Student: The target is a transcription regulator from Halobacteria, with this sequence: MTTQPTDADTEEKTDAEQKNSDLCNVVGAVEEIGTEWKLITLHNLRDGEKRFNELKRATGASSYTLSRVLDDLEAEGFVDNRKELESPVASYYTLTEKGAGLCPVFEALDDWGANWLE

The starting minibinder is: SRKKEMRAEFKELAPKILDILKENLSPKDAIDGMRIFRDIFKLEMRRVPGPGGPSPADEAEDDAFFEELLRRIAQ

Structure prediction before any mutation:
Amino acid sequence: MTTQPTDADTEEKTDAEQKNSDLCNVVGAVEEIGTEWKLITLHNLRDGEKRFNELKRATGASSYTLSRVLDDLEAEGFVDNRKELESPVASYYTLTEKGAGLCPVFEALDDWGANWLE
Amino acid sequence: SRKKEMRAEFKELAPKILDILKENLSPKDAIDGMRIFRDIFKLEMRRVPGPGGPSPADEAEDDAFFEELLRRIAQ
Repeated sequence: MTTQPTDADTEEKTDAEQKNSDLCNVVGAVEEIGTEWKLITLHNLRDGEKRFNELKRATGASSYTLSRVLDDLEAEGFVDNRKELESPVASYYTLTEKGAGLCPVFEALDDWGANWLE
Repeated sequence: SRKKEMRAEFKELAPKILDILKENLSPKDAIDGMRIFRDIFKLEMRRVPGPGGPSPADEAEDDAFFEELLRRIAQ
């Protein structure tokens, strides 16, 4: 049996002060998750360009999460997006020079993680 | 403890990361790289099992540490 609440009028019942506190916690958690997804995505691009669906499979992210992460990485200058006018149209993602410059950092973090996080 | 050893190892790693960023990137881009490195550190320190999460004093010390590294890049 489903455990979903079916109360359609439950929105906006809490005090604004409580909502603000809960919202701050949620925003913090979302930003932290976004950073992790950025790292996973950059890591998966270090060996060459990939299409959106290849990155989705490699990262395990939802389409929504991956799309937002790629938008952020592109805006920050770490990733380039190239579209090929083929049938169907394909989007390809590569590291920029800025993104590639992070590869030695990723290697150092992998070594550190292997010592402590495994 | 595992947290204590991870913090010490990180502090030994951070100057190497700083050098790598400064050698491979412009100062502006290196600042962005160090911010990513800082965010990884904060995430991993929250995930390490153990009594008590990071104390406010530990977080303040970590923030000051990263601000110093960021300042060195901006020089």

Tutor: Every structure and binding outcome discussed here comes from computation rather than experiment.

Student: The first round is Ile36→Leu, in the binder's second helix. How does it fare?

Tutor: Predicted affinity is higher, so this variant becomes the incumbent, the design on which the next swap is made. Ile36 rests against target Leu39 and Phe78, whereas leucine only grazes target Leu39, Leu42 and Leu102. That hardly explains a gain. The benefit may lie elsewhere, since binder Arg2 now packs against target Trp116, and binder Glu9 gains hydrogen bonds to target Asn115 and Trp116.

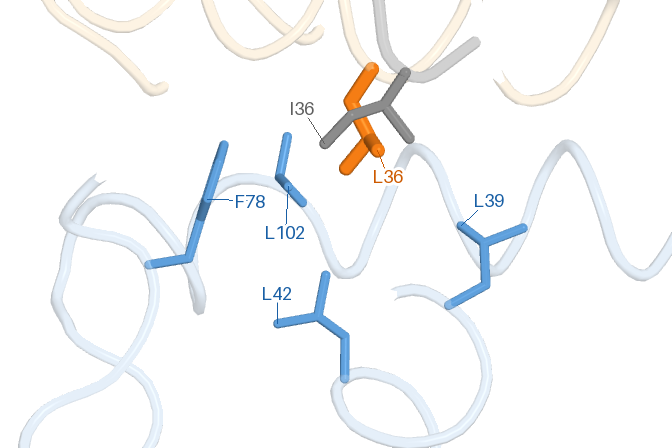
Ile36→Leu, with the old side chain in gray, the new one in orange, and target Leu39, Leu42, Phe78 and Leu102 in blue. Throughout, dashed lines are the polar contacts of just the one model drawn; the text counts only contacts that most of the models share.

Student: What about Glu9→Leu, in the first helix?

Tutor: Predicted affinity is about the same, and the incumbent stays. Leucine lies against target Trp112 and Trp116 as glutamate does, but cannot form its hydrogen bonds. Binder Arg2 and Glu5 also lose contact with target Trp116, while binder Leu36 settles against target Leu39. A greasier side chain beside the aromatic rings may roughly offset the losses.

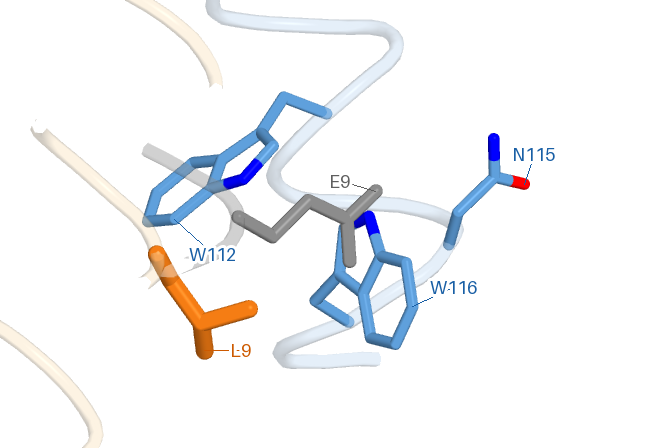
Glu9→Leu beside target Trp112, Asn115 and Trp116.

Student: What happens with Asp29→Leu, early in the second helix?

Tutor: That variant is expected to be a far weaker binder and is dropped. Asp29 packs against target Lys98 and forms a salt bridge with it. The leucine variant cannot be placed reliably on the target, so its contacts are unknown. Losing the charge pairing is a plausible cause, since a hydrocarbon side chain has nothing to offer the lysine's positive tip.

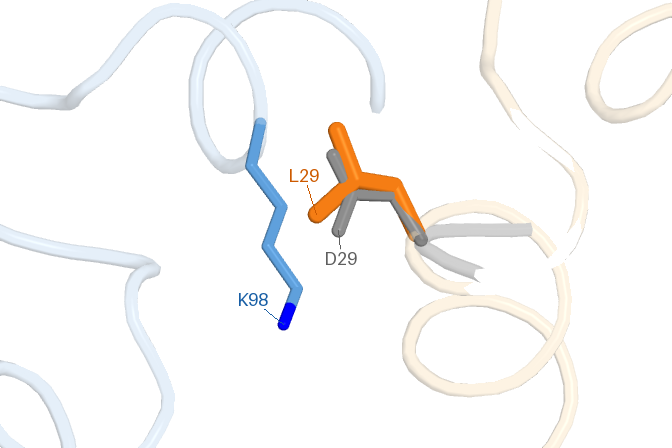
Asp29→Leu near target Lys98, with the variant laid onto the earlier design's pose.

Student: And Glu5→Trp, near the start of the first helix?

Tutor: It is expected to leave affinity essentially unchanged, so it is not kept. Glu5 leans on target Trp116, while the tryptophan meets target Trp112 instead. Binder Met6 loses its packing against both rings, and binder Glu9 its hydrogen bond to target Asn115. The bulky newcomer seems to trade one set of contacts for another.

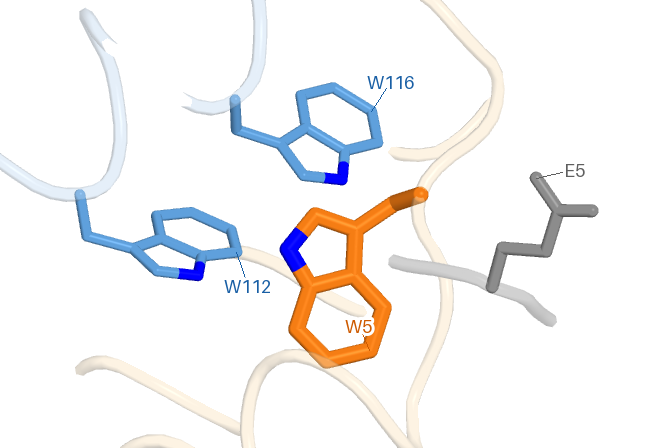
Glu5→Trp beside target Trp112 and Trp116, with the old binder laid onto the new pose.

Student: What does Arg46→Met do, late in the second helix?

Tutor: Predicted affinity holds about level, and the incumbent keeps arginine. Methionine preserves the packing against target Glu32 but gives up arginine's salt bridge to it, and binder Ile40 loses contact with target Leu109. This suggests that the salt bridge adds little here.

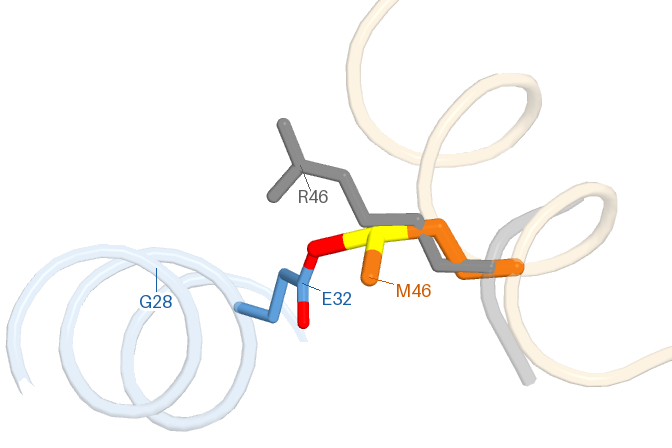
Arg46→Met with target Gly28 and Glu32.

Student: What comes of Glu44→Ile, in the same helix?

Tutor: The swap is expected to enhance affinity and joins the incumbent. Both side chains lie against target Trp112, and binder Glu9 loses its hydrogen bond to target Asn115. With no new contact, the likely gain is chemical: a hydrocarbon suits an indole ring better than a carboxylate, which is costly to withdraw from water.

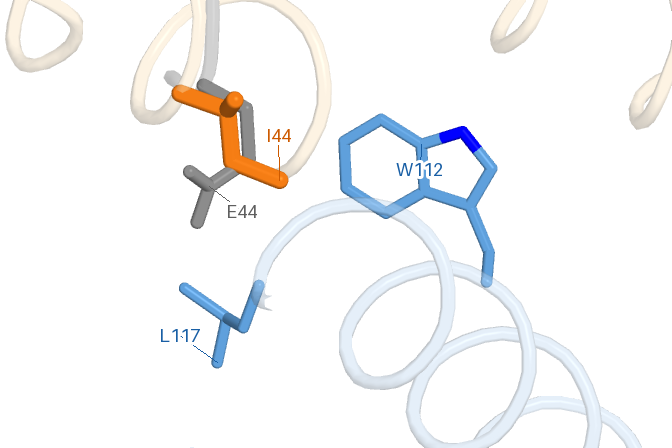
Glu44→Ile with target Trp112 and Leu117.

Student: How about Leu25→Tyr, in the loop between the first and second helices?

Tutor: It makes a poorer predicted binder, so leucine stays. Leu25 sits against target Lys98 and Gly101. Tyrosine keeps those contacts, reaches target Leu102 and hydrogen-bonds to the backbone of Lys98 and Leu102, but binder Ile20 loses target Val105. Perhaps fitting the ring in disturbs packing that is worth more than the added bonds.

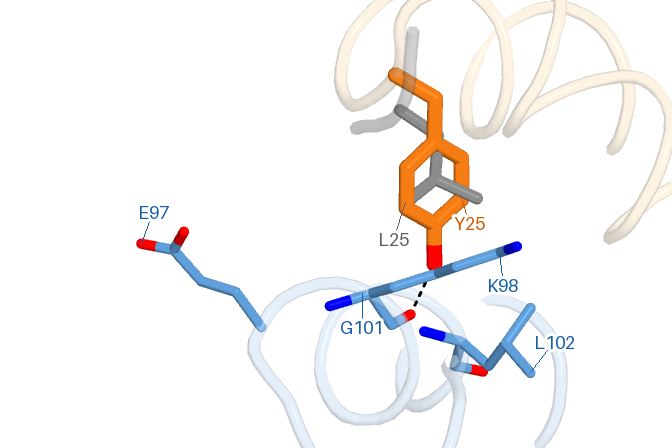
Leu25→Tyr among target Glu97, Lys98, Gly101 and Leu102.

Student: And Leu21→Val, in the first helix?

Tutor: Predicted affinity is lower, and the swap is set aside. Leucine packs against target Val105, which the shorter valine only brushes. The position appears to need reach as well as hydrophobicity.

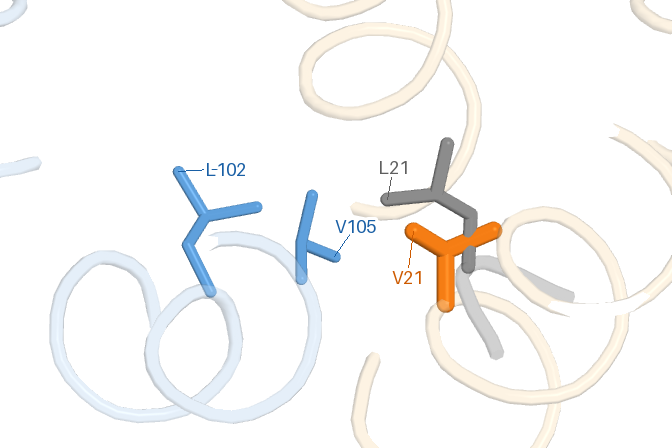
Leu21→Val near target Leu102 and Val105.

Student: What does Arg47→Tyr do, in the second helix?

Tutor: It is expected to reduce affinity, so the incumbent stands. Arg47 forms a salt bridge with target Glu36, while tyrosine finds no lasting partner. A long, positive side chain probably suits this acidic patch in a way that a neutral ring cannot.

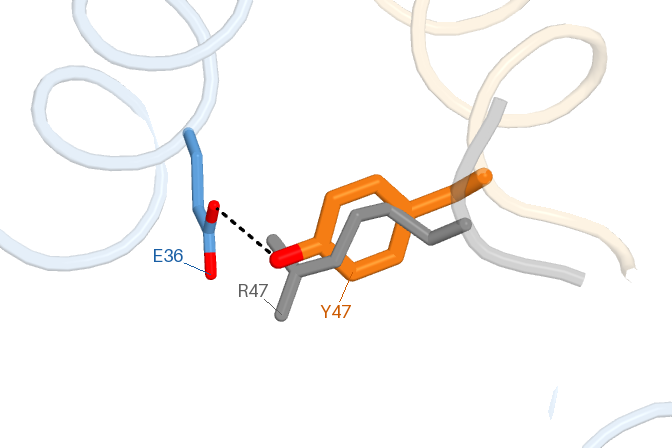
Arg47→Tyr with target Glu36.

Student: And Leu43→Tyr, a helical turn earlier?

Tutor: This is expected to be a weaker binder and is not kept. Tyrosine packs against target Glu32 and Glu36 as leucine does, and adds a hydrogen bond to Glu36. Those contacts do not explain the decline. Binder Leu25 loses target Gly101, however, so the larger ring may shift how the binder sits.

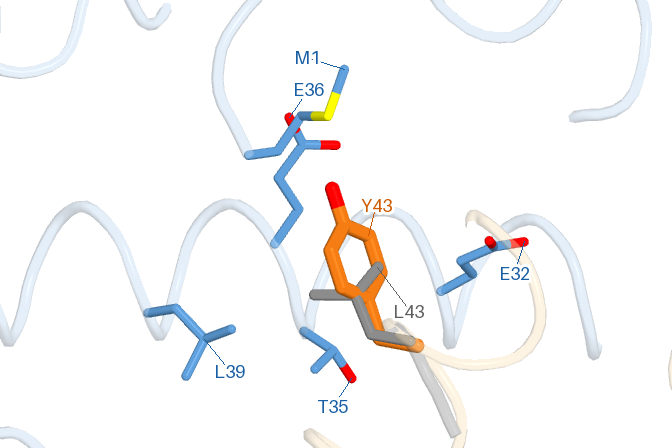
Leu43→Tyr near target Glu32, Thr35, Glu36 and Leu39, with the old binder laid onto the new pose.

Student: What happens with Ile20→Asn, in the first helix?

Tutor: Predicted affinity is lower, and isoleucine remains. Ile20 spans target Pro104 and Val105, whereas asparagine retains only Pro104. A polar amide is presumably a poor match for that nonpolar surface.

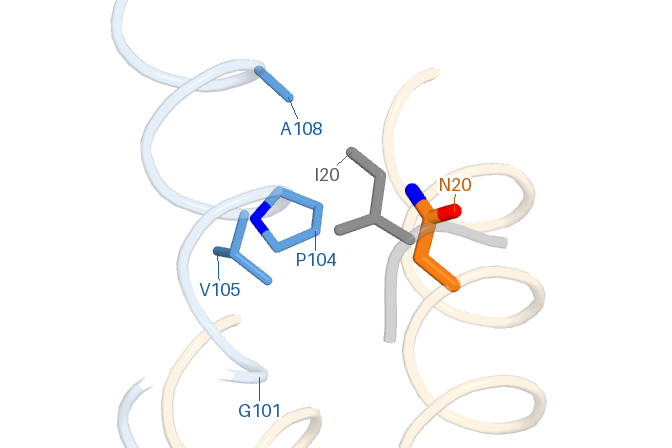
Ile20→Asn with target Gly101, Pro104, Val105 and Ala108.

Student: This round returns to binder position 9 with Glu9→Trp. What is the result?

Tutor: It is a comparable predicted binder, and the incumbent is unchanged. Glutamate touches target Trp112 and Trp116 and hydrogen-bonds to the latter. Tryptophan keeps only the packing against Trp116, where its broad ring may make up for what is lost.

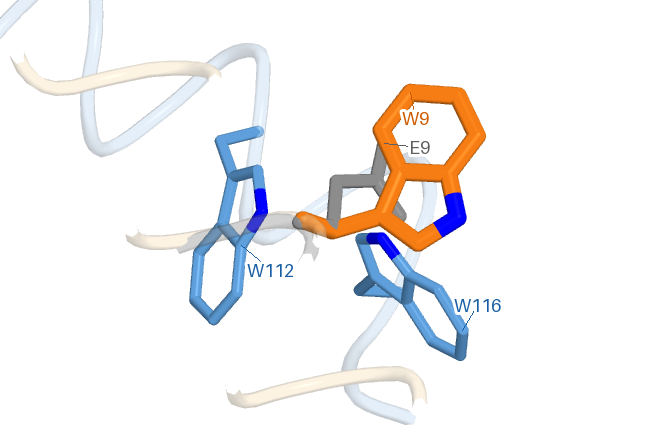
Glu9→Trp beside target Trp112 and Trp116.

Student: And Met6→Val, nearby in the first helix?

Tutor: Valine gives a better predicted binder and is carried forward. Both residues pack against target Trp112 and Trp116, and binder Glu5 loses its contact with Trp116, so the contacts offer no clear explanation. Possibly the compact valine gives up less freedom on binding than the flexible methionine.

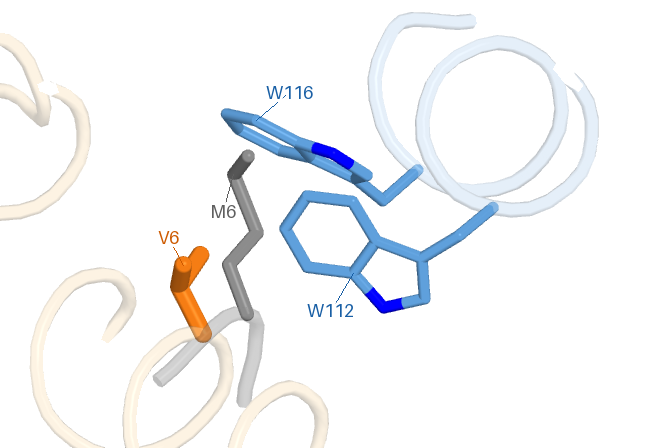
Met6→Val beside target Trp112 and Trp116.

Student: How does Glu9→Ser do on that incumbent?

Tutor: Predicted affinity is higher, and serine is kept. In this background Glu9 only skims target Trp112 and Trp116. Serine hydrogen-bonds to both and packs against Trp116. A short hydroxyl side chain may fit close to the rings while offering bonds that leucine and tryptophan do not make here, although those swaps are judged against earlier incumbents.

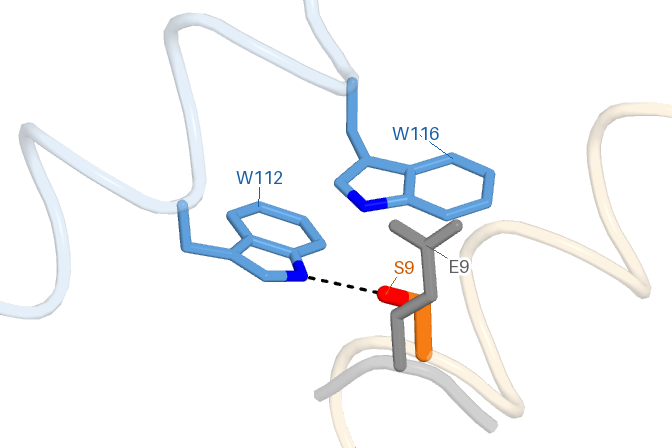
Glu9→Ser beside target Trp112 and Trp116.

Student: What if Ile20→Asn is repeated with binder Val6 and Ser9 in place?

Tutor: Again it is expected to reduce affinity, and again it is dropped. Asparagine holds target Pro104 but loses Val105. Binder Leu13 gains contact with target Leu109, apparently too little to compensate.

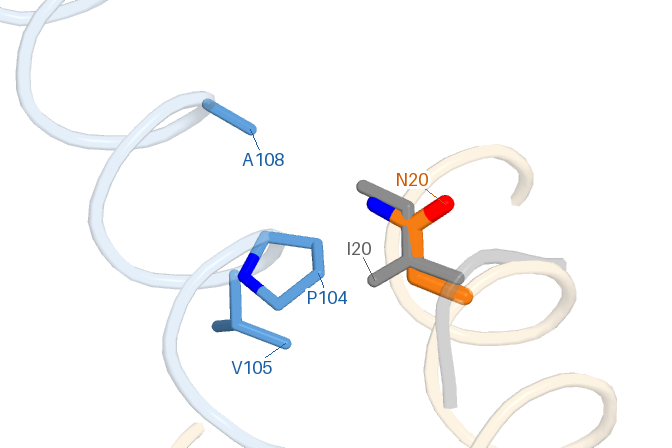
Ile20→Asn with target Pro104, Val105 and Ala108.

Student: And Arg46→Tyr, in the second helix?

Tutor: It yields a poorer predicted binder, so arginine stays. Here Arg46 lies against target Gly28 and Glu32, while tyrosine makes no stable contact. Binder Leu43 exchanges target Glu32 for Thr35, and binder Arg47 loses a salt bridge to Glu32. Since methionine is tolerated in an earlier round, a slender, flexible chain probably matters more than charge at this position.

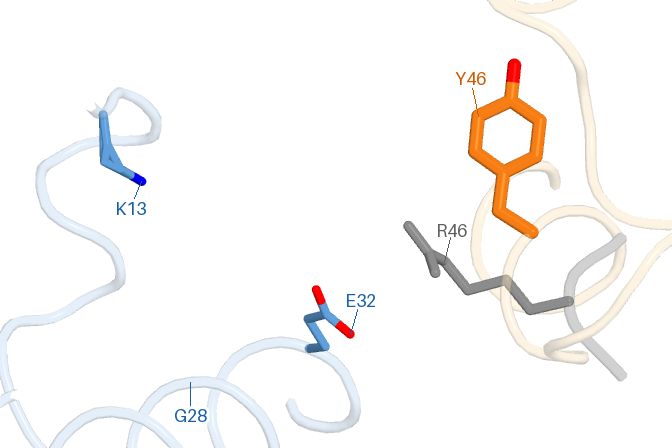
Arg46→Tyr with target Lys13, Gly28 and Glu32.

Student: Which design ranks highest overall?

Tutor: The one with Met6→Val + Glu9→Ser + Ile36→Leu + Glu44→Ile. Its predicted affinity is far higher than the starting design's, and its interface is modelled with confidence. Its sequence is: SRKKEVRASFKELAPKILDILKENLSPKDAIDGMRLFRDIFKLIMRRVPGPGGPSPADEAEDDAFFEELLRRIAQ

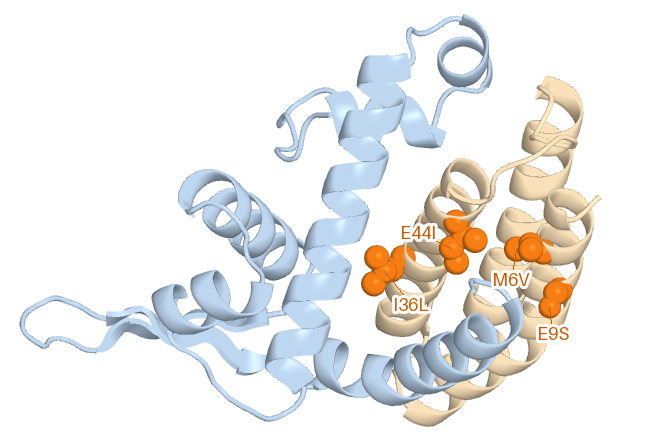
The final complex, with the target in pale blue, the binder in pale orange, and side chains that differ from the start as orange spheres.

Student: So what does this target want from a binder?

Tutor: Around target Trp112 and Trp116, the predictions favor compact nonpolar residues at binder positions 6 and 44 and a small hydrogen-bonding one at 9, alongside binder Phe10 and Leu13. Target Pro104 and Val105 call for hydrophobic side chains with enough reach, supplied by binder Ile17, Ile20 and Leu21. Binder Phe37 and Ile40 cover target Leu109, and leucine is preferred to isoleucine at binder position 36 despite little direct contact.

The predictions also favor complementary charges, with binder Asp29 and Asp32 facing target Lys98, and binder Arg47 facing target Glu32 and Glu36. They disfavor replacing binder Asp29 with leucine, shortening Leu21, making Ile20 polar, or putting tyrosine at binder positions 25, 43, 46 or 47, even where it adds hydrogen bonds.